# Nanobody variants against a bacterial ABM domain-containing protein

Target sequence: MDHVLIIHSVRDYAAWKQVFDEAAALRRRAGELSYQLLRDEHDANRVVHFSRWTSLAEARAFFESPGLEEIRRRAGVEAPEFNYLHGLEQGTL

Starting nanobody, numbered sequentially along the chain: QLQLVESGGGLVQAGGSMRLSCAASRNIADYDVGWHRQAPGKQRELVAKILLVLKDYADSVKGRFTISRDNTKNTVYLQMNSLKVEDTAVYYCAAKTFDGPAEYWGQGTQVTVSS

This is the structural model for those sequences.
Amino acid sequence: MDHVLIIHSVRDYAAWKQVFDEAAALRRRAGELSYQLLRDEHDANRVVHFSRWTSLAEARAFFESPGLEEIRRRAGVEAPEFNYLHGLEQGTL
Amino acid sequence: QLQLVESGGGLVQAGGSMRLSCAASRNIADYDVGWHRQAPGKQRELVAKILLVLKDYADSVKGRFTISRDNTKNTVYLQMNSLKVEDTAVYYCAAKTFDGPAEYWGQGTQVTVSS
């Protein structure tokens, strides 16, 4: 129901992806239930991480922690934008 | 809480190799784990640290030391090659929680490099 939309640039997608994959267990323990990883049509290094979470309070505590800030910096993340979203509807056409 | 025990130190000739181990009392896969050293009369300095796949080294040891971990054994290693007399120090393992202020330290292991 609750979702987080993260949009950021990465200096090197392959290097960032290694960190992202290694952190999957951290995200799961923190409350991430599922995710989609997407990128901009025209900028291969502009990455979108759209995830479903047990709660926005848990997601905020995780993504805004000093530890994850350091991980993002070392993984080459630039200008991250975090959007914490309550679900309204999900459907299939 | 978390206990860290270093081992593997001792006397080694310059140019030699040695591997230090830091055994943790529980899972530390998501901890920021580091090796620090303190030579006589000097301040403790960071040597290497590991968090997930991210590794960092002090300039003085790059290319000679390698940090690694085995999460099945709750153990972090420091492989030290091409040892120099200036590497002589007490080596400490330290671990910091990802999302809190807690910091845990081992008792240290002496490394002595003779010429």

All structures and binding outcomes described here were computed, and none was measured.

## The CDR2 loop and position 98 in CDR3

Round 1 modeled L54Q with F98R in the binder, and the pair appeared to impair binding severely relative to the starting design. L54 had rested against the target's V19, I71 and R74, and F98 against F62, G67, L68 and I71. The variant could not be placed reliably, perhaps because polar side chains suited these largely nonpolar surfaces poorly. The starting design remained the best design so far, and the base for each round until bettered.

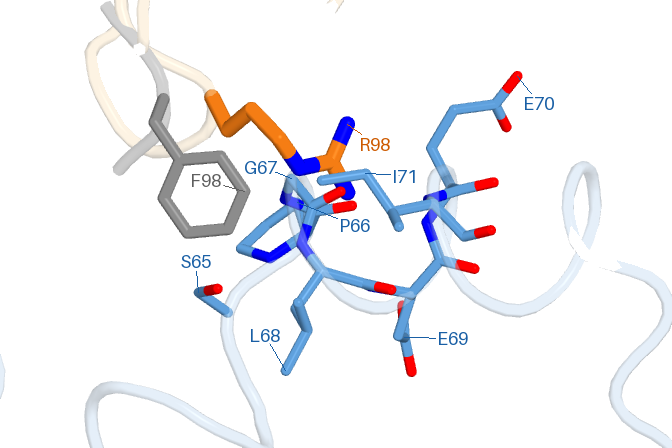
F98R laid onto the earlier pose beside target residues S65 to I71, with the old side chain gray, the new one orange and the target blue. Throughout, dashed lines are the polar contacts of just the one model drawn; the discussion ignores those that don't recur across predictions.

In round 2, V53L with F98N was predicted to make the binder less potent than the best design so far. V53 had touched the target's Q18, V19 and E22, and no dependable pose showed where leucine went. Replacing the ring at 98 with a small amide probably cost nonpolar contact, although the edits were not tested separately.

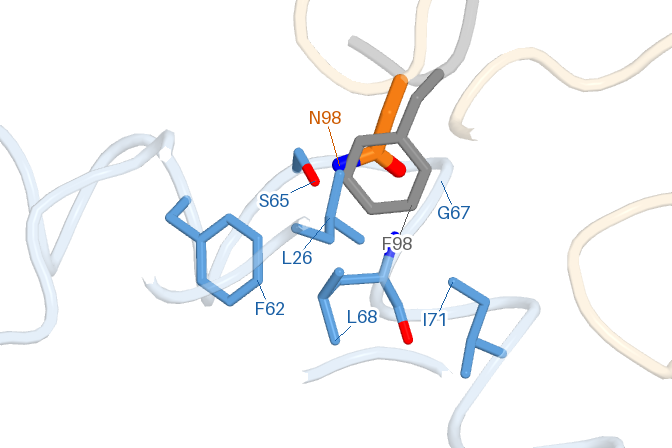
F98N near the target's L26, F62, L68 and I71.

With L52I and V53H applied in round 3, predicted binding was reduced. L52 had lain along the target's helical residues E22, A23 and L26. Isoleucine's branching near the backbone or histidine's bulk may have spoiled the fit, but the new pose was too uncertain to tell.

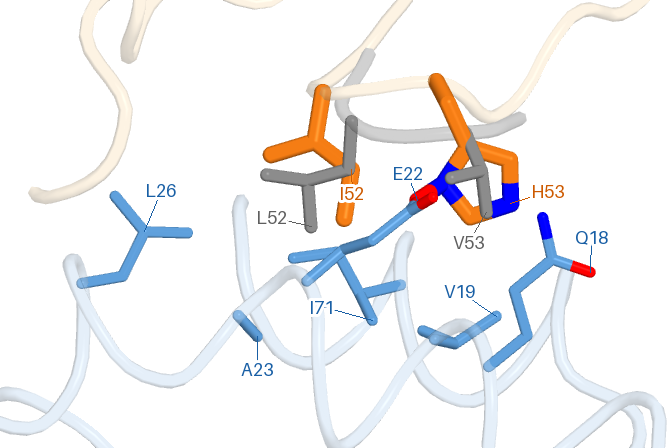
L52I and V53H beside the target's Q18, V19, E22, A23 and L26.

The round 4 binder, with L51T and D56E, was a far weaker predicted hit than the best design so far. L51 had packed against the target's I71, while D56 had formed a salt bridge with R74. No reliable pose emerged. Since glutamate kept the negative charge, poorer packing by threonine seemed the likelier cause.

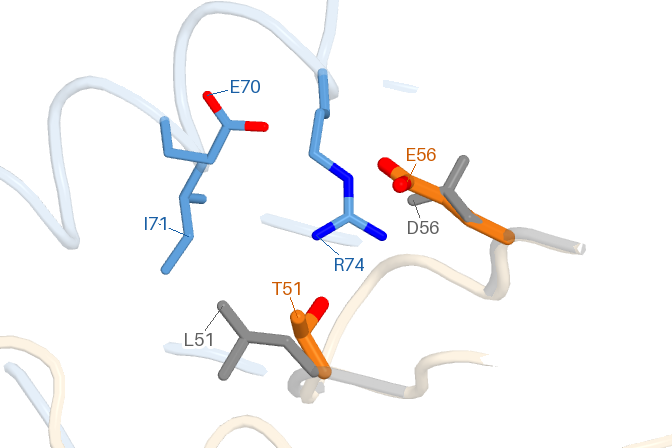
L51T and D56E laid onto the earlier pose near the target's E70, I71 and R74.

With only D56E in place in round 5, the binder was expected to bind about the same, and the edit was not kept. The longer side chain retained the salt bridge to the target's R74, leaned against it and also paired with R73, but approached the negative E70. These effects may have cancelled. The result also pointed to L51T as the main liability in round 4.

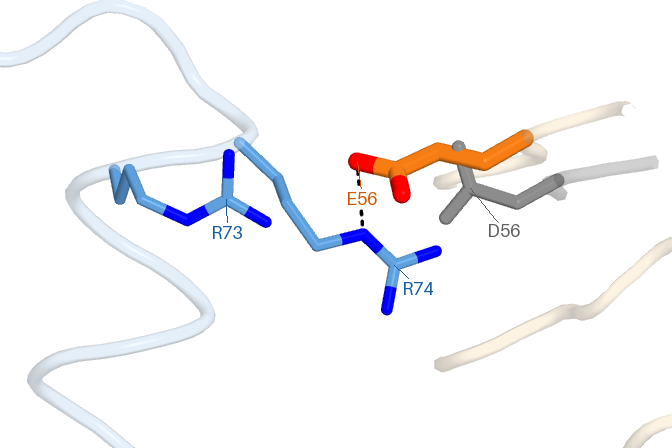
D56E with the target's R73 and R74.

Round 6 modeled L54E with D56L, which appeared to impair binding. The edits put an acid where leucine had covered the target's V19 and I71, and a hydrocarbon where aspartate had paired with R74. Either mismatch could have mattered, and the model settled on no clear arrangement.

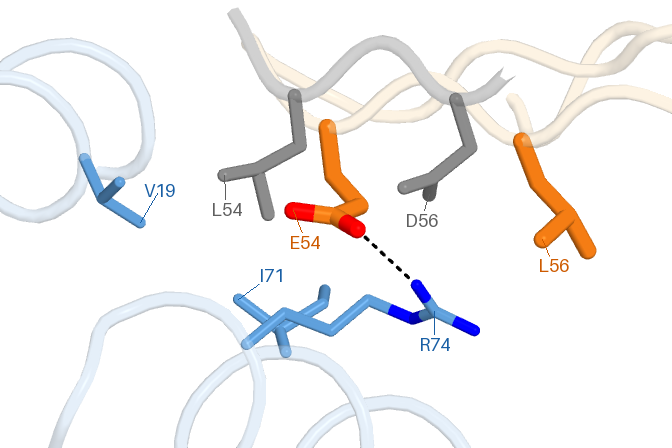
L54E and D56L near the target's V19, I71 and R74.

In round 7, L54Y with F98Y left the binder about as potent in the prediction as the best design so far. Y54 kept the target's V19 and R74, lost I71, and hydrogen-bonded to the backbone of A75 in place of the earlier bond to R74. Y98 exchanged its former partners for L26. The binder's L52 also lost touch with L26, and V53 with V19, so the contacts seemed redistributed without net benefit.

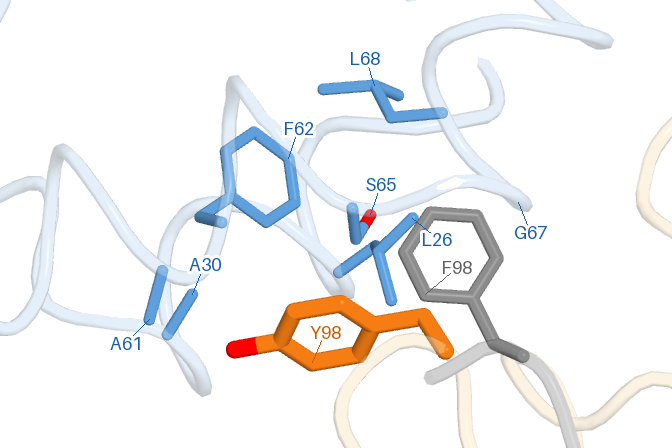
F98Y among the target's L26, A30, F62 and L68.

## CDR1, the salt bridges and the surface around I71

With D30V and L51Y applied in round 8, computed binding was reduced. The binder's D30, in CDR1, had touched the target's L26 and formed a salt bridge with R29, which valine could not supply. Tyrosine might also have fitted poorly beside I71, but without a trustworthy pose the cause stayed open.

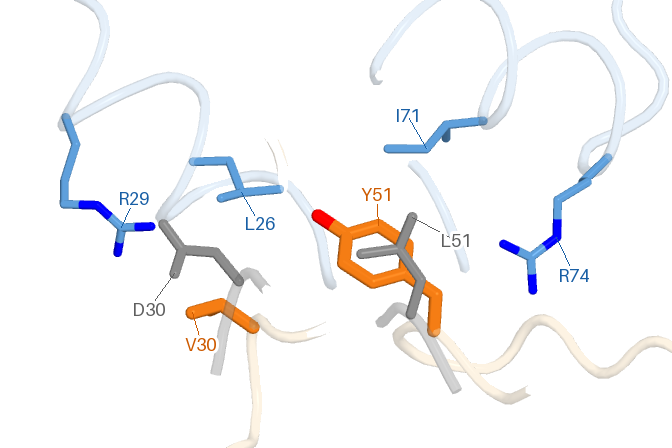
D30V and L51Y with the target's L26, R29, I71 and R74.

The round 9 binder, carrying D56T and F98M, was a weaker predicted hit, and its placement was uncertain. Threonine removed the charge that had faced the target's R74. Methionine remained hydrophobic, but offered a flexible chain where a flat ring had met F62 and L68. Either change could have contributed.

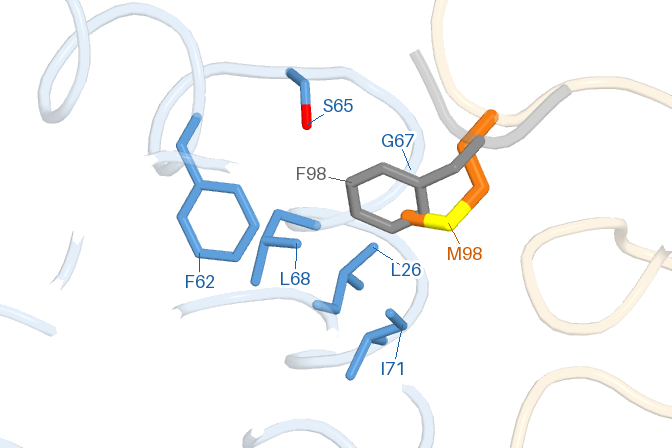
F98M near the target's L26, F62, L68 and I71.

With L51F in place in round 10, the binder was expected to bind much as before, so the edit was set aside. Like leucine, the ring rested on the target's I71. The binder's D32 gained a salt bridge to R74 and F98 a backbone hydrogen bond to G67, while L52 lost contact with L26. The site evidently had room for a ring, though these shifts brought no clear gain.

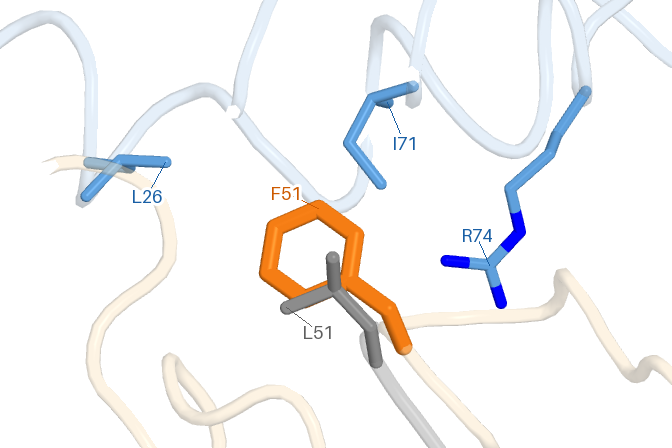
L51F beside the target's L26, I71 and R74.

Round 11 modeled L51V with F98L, and binding appeared essentially unaffected. Both smaller side chains still reached the target's I71, although position 98 gave up F62, G67 and L68, and the binder's L52 gave up L26. The contacts did not explain why these losses cost so little.

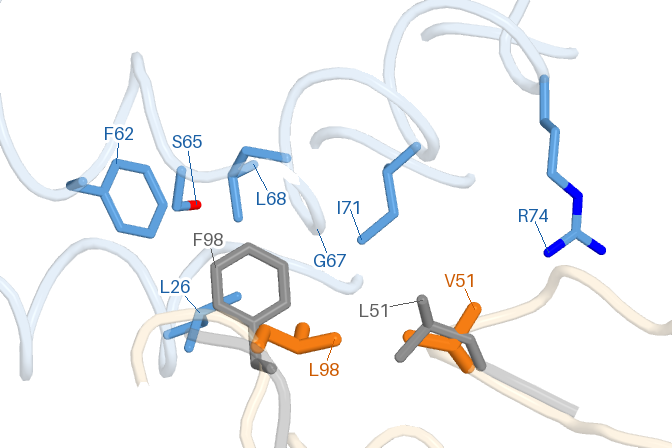
L51V and F98L near the target's L26, F62, L68 and I71.

In round 12, F98E alone was predicted to render the binder less potent than the best design so far. No convincing pose replaced the ring's contacts with the target's F62, G67, L68 and I71. This round isolated position 98 and suggested that a carboxylate, which is costly to strip of water, was a poor match for that nonpolar patch.

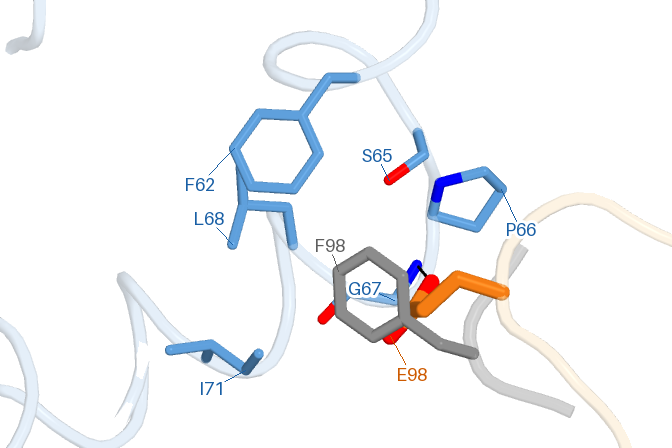
F98E with the target's F62, G67, L68 and I71.

With L54G and D56I applied in round 13, predicted binding fell sharply. Glycine removed the side chain that had covered the target's V19 and I71 and may have loosened the loop, while isoleucine could not pair with R74. The new contacts were unresolved, but losing packing and charge pairing together was a plausible cause.

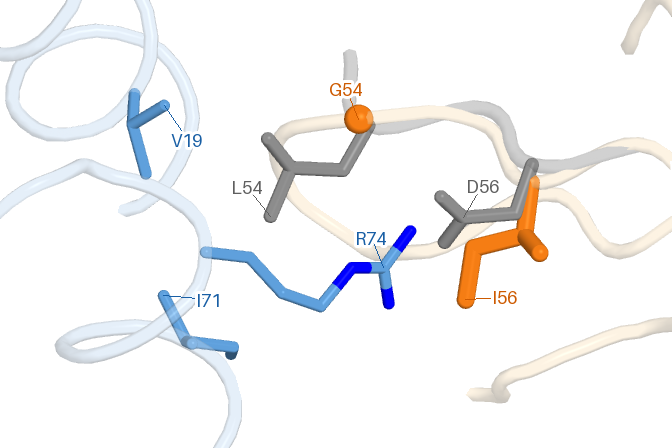
L54G and D56I laid onto the earlier pose beside the target's V19, I71 and R74.

The round 14 binder, with L51R and L52Y, was a comparable predicted hit to the best design so far. R51 still packed against the target's I71, presumably through its hydrocarbon stem, despite lying near the positive R74. Y52 kept E22 and A23 but lost L26.

Elsewhere, the binder's D32 paired with R74 while nearing E70, and D30 lost L26. V53 traded its packing on V19 and E22 for a backbone hydrogen bond to E22. Gains and losses apparently balanced, and neither edit was kept.

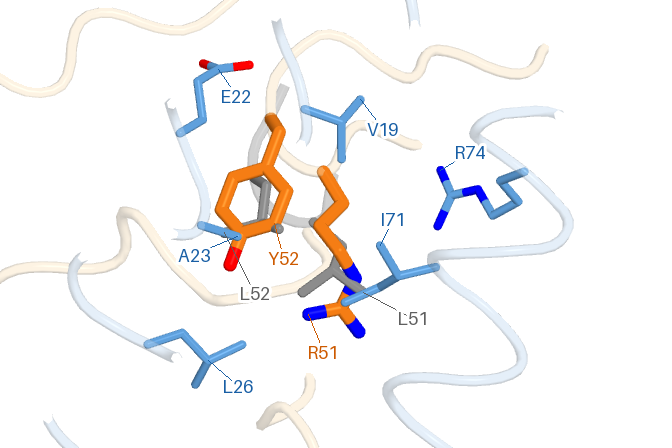
L51R and L52Y near the target's E22, A23, L26, I71 and R74.

With D30R and F98M in place in round 15, the binder was expected to bind worse. Arginine put a positive charge where aspartate had paired with the target's R29, making repulsion plausible. However, the pose was undetermined, and F98M had also been part of the weaker round 9 variant, so neither edit could take the blame alone.

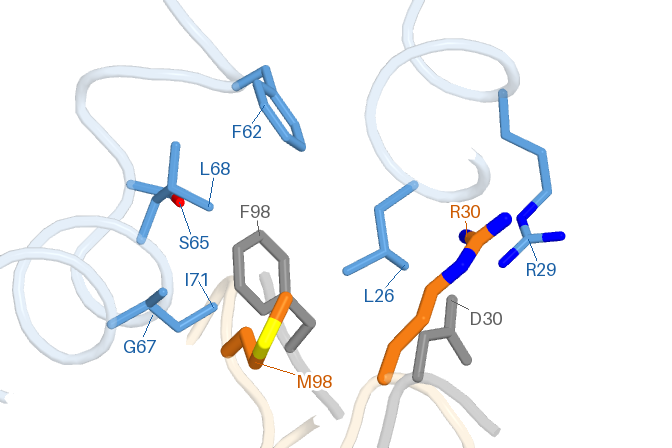
D30R and F98M with the target's L26, R29, F62 and I71.

## The E22 helix and the CDR3 contacts

Round 16 modeled L51F with V53S, and the pair appeared to enhance binding greatly. Both edits were carried forward into the new best design so far. Where valine had only packed against the target's Q18, V19 and E22, serine kept Q18 and hydrogen-bonded to E22 through both its side chain and its backbone. F51 reached L26 as well as I71, while L52 lost L26. The binder's D32 paired with R74, though close to E70, and K49 packed against R74.

Because L51F alone had changed little, the gain seemed to depend on serine, possibly in cooperation with the ring. A small hydroxyl group is a natural partner for a glutamate.

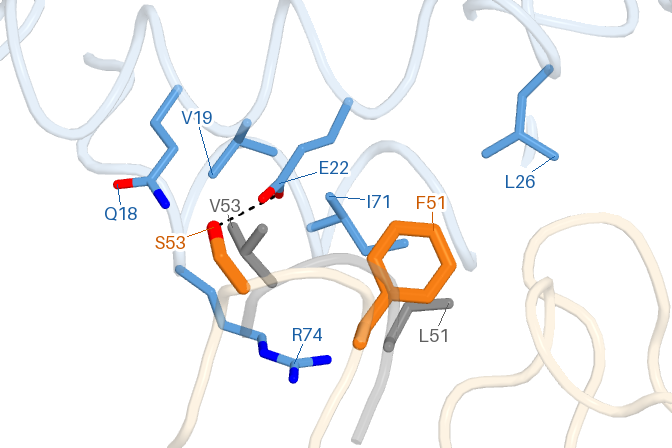
L51F and V53S beside the target's Q18, V19, E22, L26 and I71.

In round 17, L52F with F98W was predicted to make the binder more potent than the round 16 design, and both edits were kept. F52 retained the target's E22 and A23 and extended to L26. F98, which by then touched L26, F62 and I71, became a tryptophan resting on L26 and F62. Broader rings may have covered the nonpolar surface around L26 more fully, although their separate contributions were unknown.

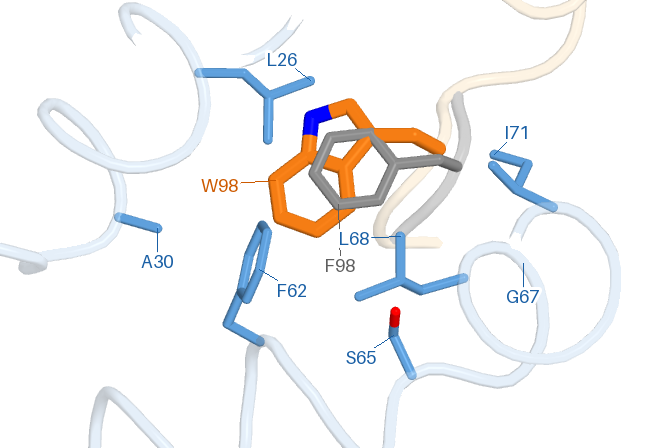
F98W among the target's L26, A30, F62, L68 and I71.

With S53A and L54F applied in round 18, computed binding was reduced, and both edits were dropped. Alanine kept the backbone hydrogen bond to the target's E22 but lacked the hydroxyl for the side-chain bond. F54 touched V19, R74 and A75, just as L54 had in the best design so far.

The binder's D32 also lost its salt bridge to R74, K49 moved away from both E70 and R74, and W98 gained contact with G67. The result fitted a role for the serine hydroxyl, without excluding a cost from the bulkier F54.

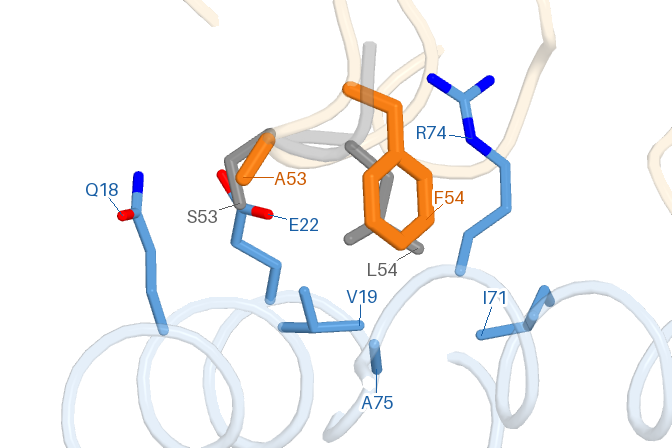
S53A and L54F near the target's Q18, V19, E22, R74 and A75.

The round 19 binder, with P101T, was a stronger predicted hit than the best design so far, and the edit was retained. Neither proline nor threonine made lasting contact with the target. Nearby, however, the binder's W98 and D99 gained backbone-to-backbone hydrogen bonds with the target's L68 and G67, respectively, while F52 lost L26. Removing proline's constraint may have let CDR3 settle against the target's backbone.

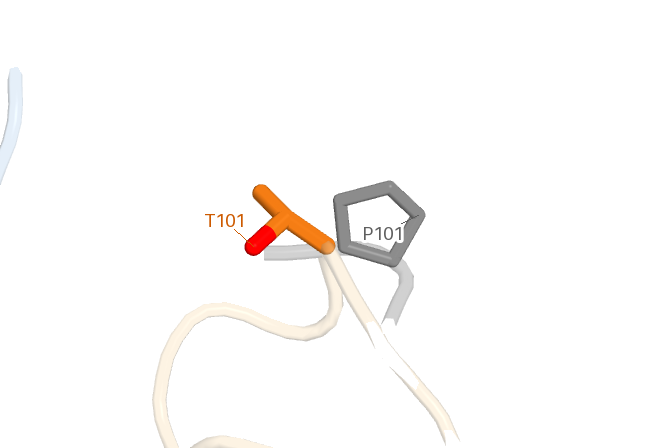
P101T in the binder, with no target residue close enough to be drawn.

## The whole interface

The best design overall came from round 19 and carried L51F, L52F, V53S, F98W and P101T. It was predicted to bind far better than the start, with a confidently modeled interface.

Final sequence: QLQLVESGGGLVQAGGSMRLSCAASRNIADYDVGWHRQAPGKQRELVAKIFFSLKDYADSVKGRFTISRDNTKNTVYLQMNSLKVEDTAVYYCAAKTWDGTAEYWGQGTQVTVSS

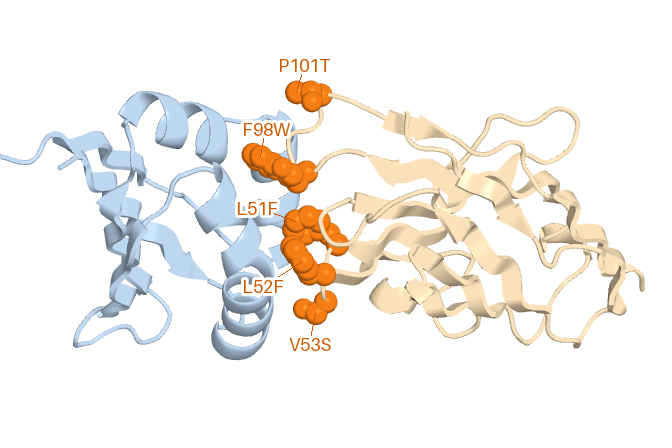
The final complex, with the target pale blue, the binder pale orange and the side chains that differ from the start as orange spheres.

The predictions favored a hydrophobic center, with the binder's F51 on the target's I71, F52 along E22 and A23, L54 across V19, R74 and A75, and W98 on L26 and F62. Position 51 also tolerated valine and arginine in paired edits, and position 98 tyrosine and leucine. Beside this center, the models preferred a small hydrogen-bond donor at 53 facing E22, and threonine over proline at 101, apparently for its effect on CDR3 backbone contacts. The favored design kept acids at 30, 32 and 56 opposite the target's R29 and R74, with K49 opposite E70.

The predictions argued most directly against glutamate at 98 and, by comparison between rounds, threonine at 51. On the less certain evidence of paired edits, they also disfavored arginine, asparagine or methionine at 98, glutamine, glutamate or glycine at 54, bulky side chains at 53, and loss of the negative charge at 30 or 56.